A nanobody against an ArsR family regulator

The starting design was a nanobody of 112 residues, modelled with all three CDR loops against a largely helical surface of its target, a DNA-binding ArsR family transcriptional regulator from Actinomycetes.

Target: MTATDPRLRAMAHPVRLRMLSLMWSAPLSAAELARELDISHALASQHLRKLDTAGFVELVEVRAHRGGRERRYRTVRGTPLSDEQVGTPLVAESLAHNLRERAARRTRATAGVTTDAELWVAPEVWDDVRQRLAALMADLHDAAQVPHAPGTVRVGTTLMAFLLDEPTPAQSSRA

Starting nanobody: EVQLVESGGGLVQAGGSLRLSCVASGIDISLDLLAWYRQPPGNERDWVATIFLGYKEYADSVKGRFTVSRDNAKNTLYLQMNSLEPEDTATYYCWDFDRDIWGQGTLVTVSS

Numbering runs sequentially along each chain, without an antibody scheme. All structures and effects described here were computed, not measured, and real binding may differ.

In CDR1, Leu31 lay against the target's His13 and His97, hydrogen-bonding to His13 through its backbone. In CDR2, Phe52, Leu53 and Tyr55 together covered the target's Ala12, Pro14, Pro89, Leu90 and Glu93, while the Gly54 backbone bonded to Glu93. In CDR3, Phe97 rested on the target's Arg9, and Asp98 formed a salt bridge with its Arg16. Each mutant was built from the best design so far, the incumbent, and compared with it.

1. After D32N in CDR1, the binder was predicted to hold the target about as tightly as the incumbent did. Asp32 had only grazed the target's His13, whereas Asn32 hydrogen-bonded to it. CDR3 gained contacts too, but the binder's Glu57 lost its bond to the target's Thr2, so the changes may have cancelled. The starting design stayed.

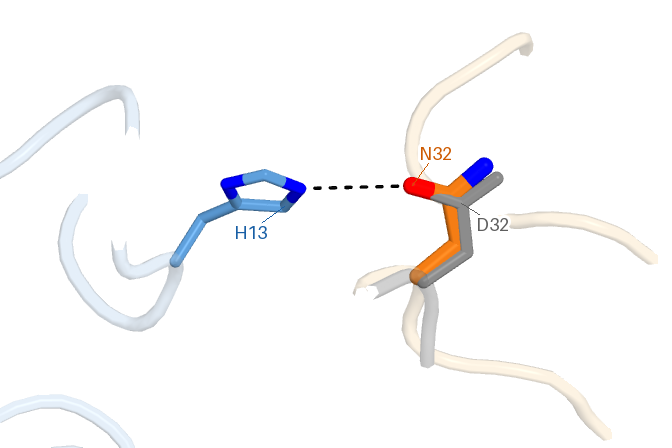
D32N beside the target's His13, with the old side chain in gray, the new one in orange and target residues in blue. In every panel, a dashed line is a polar contact in that particular model; only those that persist from model to model count as bonds in the text.

2. D32V was expected to weaken binding greatly, and was dropped. The model could no longer place the binder with confidence. Valine is branched and cannot hydrogen-bond through its side chain, so I infer that the spot beside the target's His13 preferred a small polar group.

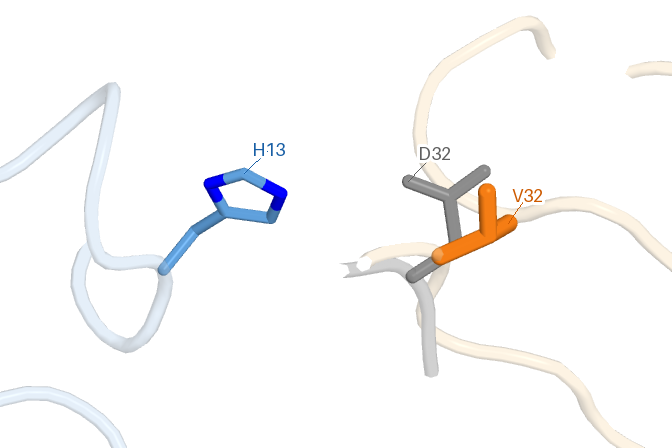
D32V with the target's His13.

3. The mutant combining L31D in CDR1 and F97Y in CDR3 performed worse than the incumbent in the prediction, and was set aside. No reliable pose emerged. Aspartate put a charge where leucine had met the target's two histidines, and tyrosine added a hydroxyl near its Arg9. Either could have been responsible.

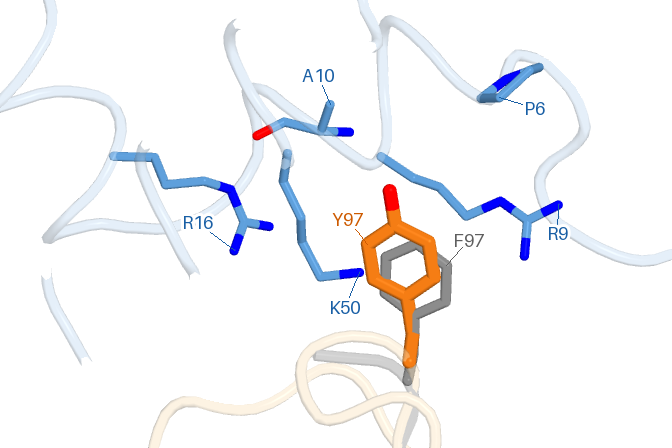
F97Y with the target's Arg9, Arg16 and Lys50.

4. For Y55L in CDR2 together with R99L in CDR3, the computed effect on binding was favorable. Leu55 kept the tyrosine's contacts with the target's Pro89, Leu90 and Glu93, and added Met1, a natural partner for an aliphatic side chain. Arg99 had hardly met the target, whereas Leu99 bonded to its Gln46 through the backbone. Elsewhere, the binder's Asp32 gained a hydrogen bond to the target's His13, while its Trp47 and Phe52 each gave up a contact. The credit could not be divided, and both replacements were carried forward.

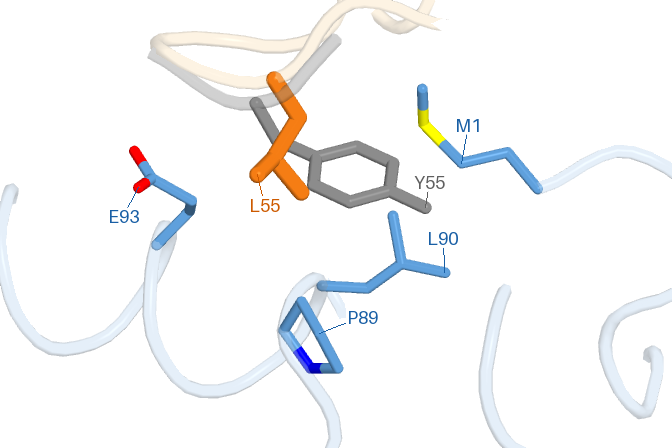
Y55L with the target's Met1, Pro89, Leu90 and Glu93.

5. With F97E, predicted binding improved relative to the incumbent. Phenylalanine had simply leaned on the target's Arg9; glutamate preserved that contact and added a salt bridge. With Arg16 and Lys50 also nearby, this part of the target seemed to suit a negative charge. The mutant became the incumbent.

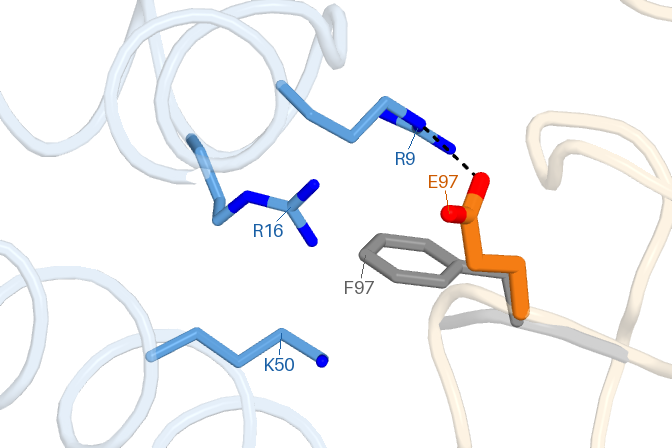
F97E with the target's Arg9, Arg16 and Lys50.

6. The D98S mutant showed poorer binding in the model. Asp98 had been bridging the target's Arg9 and Arg16 while touching His13, and serine offered only a hydrogen bond to His13. The binder's Glu97 picked up Arg16 and Lys50, but one acid apparently could not do the work of two. Asp98 stayed.

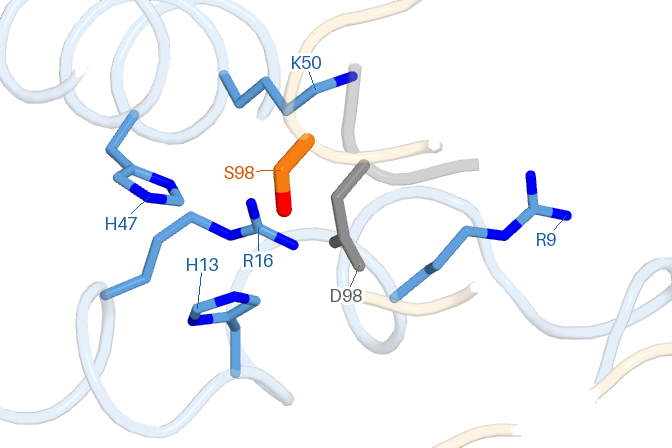
D98S with the target's Arg9, His13 and Arg16.

7. After F52D in CDR2, the binder was predicted to grip far more loosely than the incumbent, and its position became uncertain. The ring had rested against the target's Leu90 and Glu93. Aspartate probably both removed nonpolar surface and brought like charges together, and it was rejected.

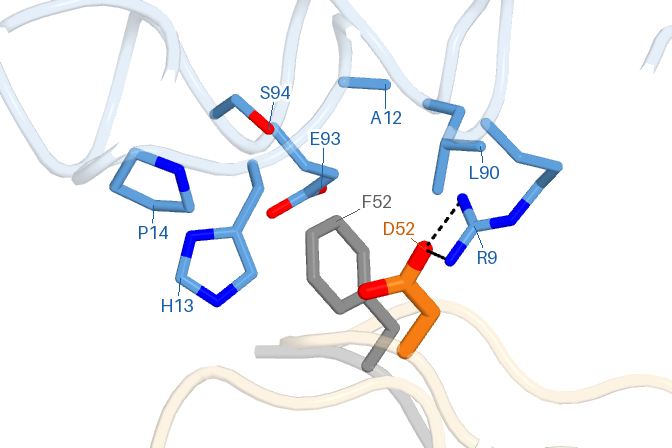
F52D with the target's Pro14, Leu90 and Glu93.

8. L53N, next door, was expected to weaken binding. Leu53 had touched the target's Pro14 and Glu93. Asparagine hydrogen-bonded to Glu93 but let go of Pro14, and the binder's Gly54 lost its backbone bond to Glu93. A polar bond seemed poor compensation for uncovering the proline, and leucine was retained.

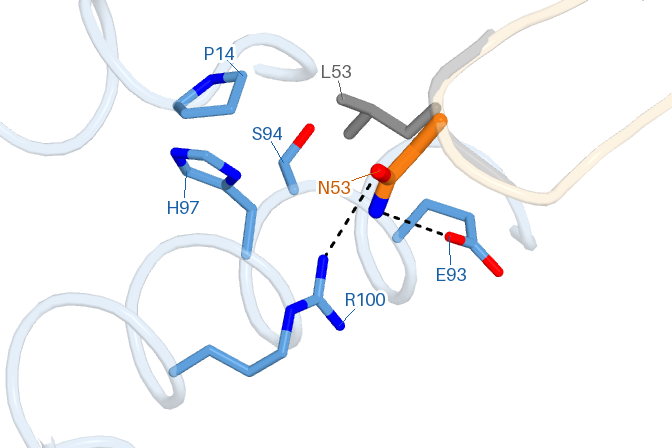
L53N with the target's Pro14, Glu93 and His97.

9. Against the target, the D100Y mutant was computed to perform worse than the incumbent. Neither side chain at this CDR3 position made a lasting contact. Elsewhere, the binder's Leu55 and Glu57 left the target's Met1, its Trp47 returned there, and its Glu97 lay less closely against Arg9. Any effect was presumably indirect, and the replacement was dropped.

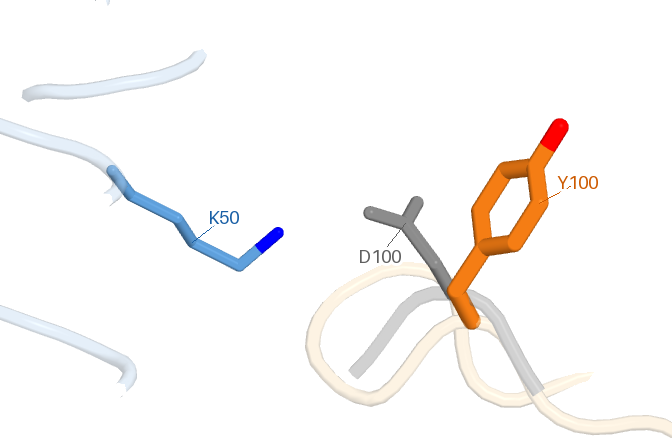
D100Y with the target's Lys50.

10. For D32Y, the predicted effect on binding was strongly unfavorable. Asp32 had by then been hydrogen-bonding to the target's His13, and with tyrosine no dependable pose was found. The ring may have been too bulky, consistent with a site that tolerated asparagine but not valine. Asp32 remained.

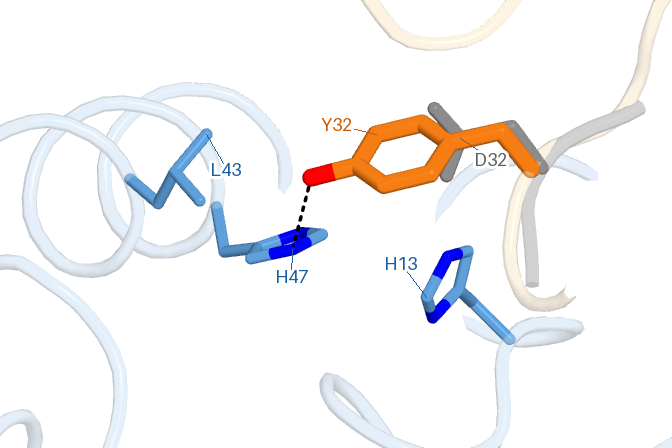
D32Y with the target's His13, Leu43 and His47.

11. With D100Q, modelled binding deteriorated, and the incumbent stood. Glutamine, like aspartate, had no steady partner, so the contacts did not explain the result. Both replacements here removed a negative charge near the target's Lys50, which may have mattered even at a distance.

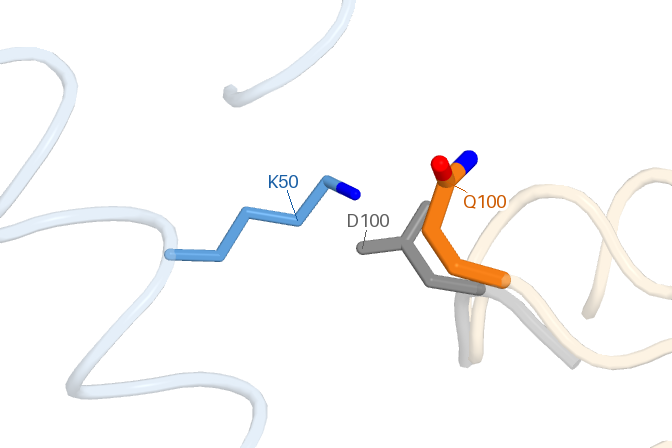
D100Q with the target's Lys50.

12. The L31I mutant showed better predicted binding and became the incumbent. Isoleucine kept leucine's backbone bond to the target's His13 and its contacts with His13, Pro14 and His97. The only reported gain was remote, a backbone bond from the binder's Glu97 to the target's Lys50, so the reason remained unclear.

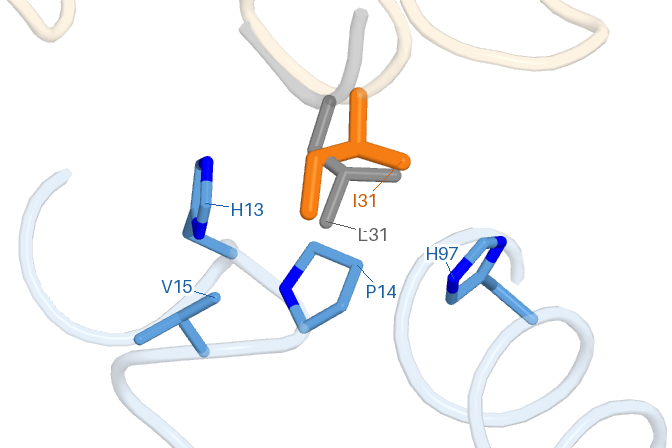
L31I with the target's His13, Pro14 and His97.

13. After L53Y, the binder was expected to hold on much more loosely than the incumbent, and leucine stayed. Tyrosine touched the target's Glu93 and His97, as leucine had, but lost Pro14. Despite gains elsewhere, the binder's Gly54 lost its bond to Glu93, and its Asp100 lost a salt bridge it had since formed with the target's Lys50. As with asparagine, a polar tip went with leaving the proline.

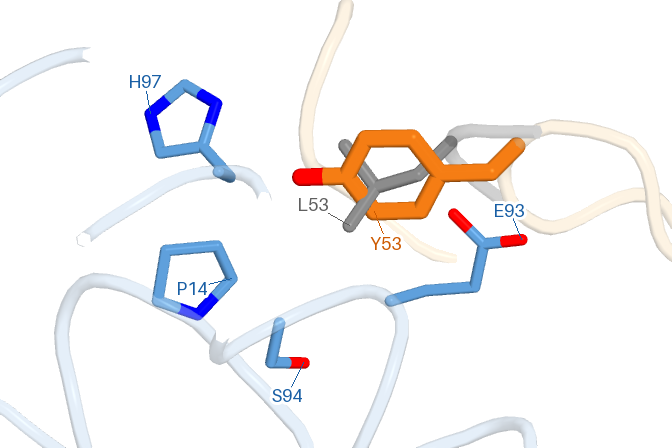
L53Y with the target's Pro14, Glu93 and His97.

14. I31L together with G54T was predicted to weaken binding. Thr54 kept the backbone bond to the target's Glu93 and added a side-chain bond and close contact. However, Leu31 no longer lay against the target's His13 and Pro14, and the bridge from the binder's Asp100 to Lys50 disappeared. These losses may have outweighed the gain, and the pair was not adopted.

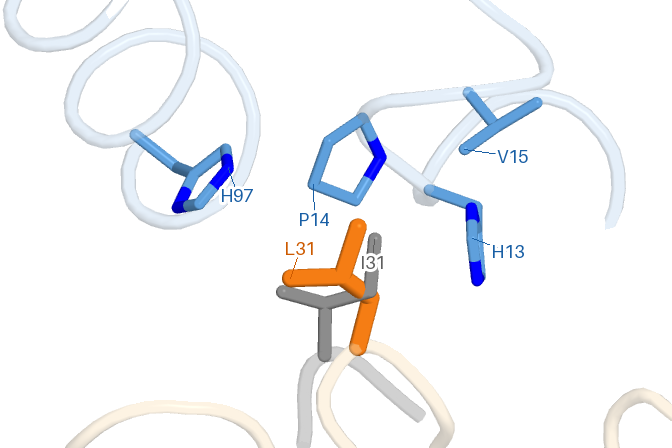
I31L with the target's His13, Pro14 and His97.

15. The mutant carrying I31L, L53F and G54T performed better than the incumbent in the model, and all three replacements were kept. Phe53 retained leucine's contacts with the target's Pro14, Glu93 and His97. The binder's Leu31 touched Pro14 and His97, and its Thr54 bonded to Glu93 through the side chain instead of the backbone. Only L53F distinguished this mutant from the previous one, so it made the difference in this background. I infer that a larger nonpolar side chain fitted well, provided it lacked tyrosine's hydroxyl.

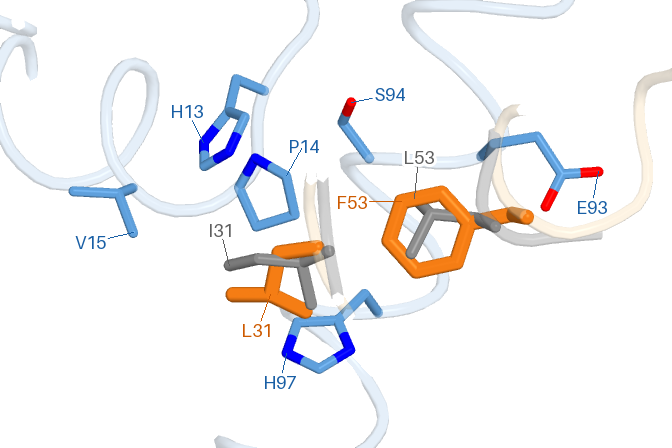
I31L and L53F with the target's His13, Pro14, Glu93 and His97.

That mutant was the best overall, with a confidently modelled interface and far better predicted binding than the start. It carried L53F, G54T, Y55L, F97E and R99L.

Final nanobody: EVQLVESGGGLVQAGGSLRLSCVASGIDISLDLLAWYRQPPGNERDWVATIFFTLKEYADSVKGRFTVSRDNAKNTLYLQMNSLEPEDTATYYCWDEDLDIWGQGTLVTVSS

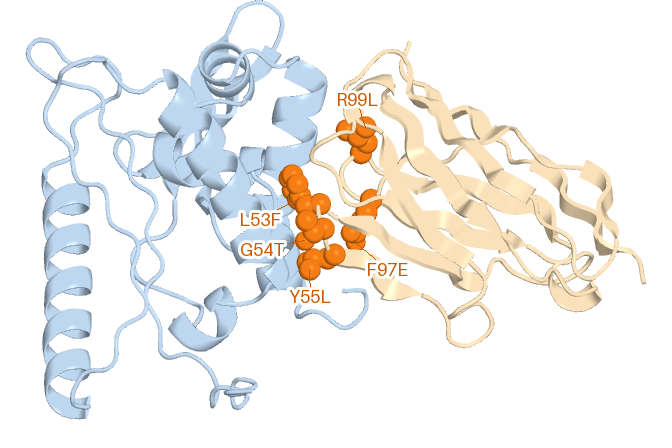
The final complex, with the target in pale blue, the binder in pale orange and the side chains that differ from the start as orange spheres.

What, then, did this target want? The predictions favored nonpolar side chains in CDR2: phenylalanine at 52 against the target's Leu90 and at 53 against its Pro14 and His97. Leu55 and Thr54 completed that patch, though neither was tested alone. In CDR3 they favored acids at 97, 98 and 100, facing the target's Arg9, Arg16 and Lys50. In CDR1 they favored leucine or isoleucine at 31 and a small polar residue at 32, beside the target's His13. They argued against a charge at 52, polar side chains at 53, valine or tyrosine at 32, and removing the negative charge at 98 or 100.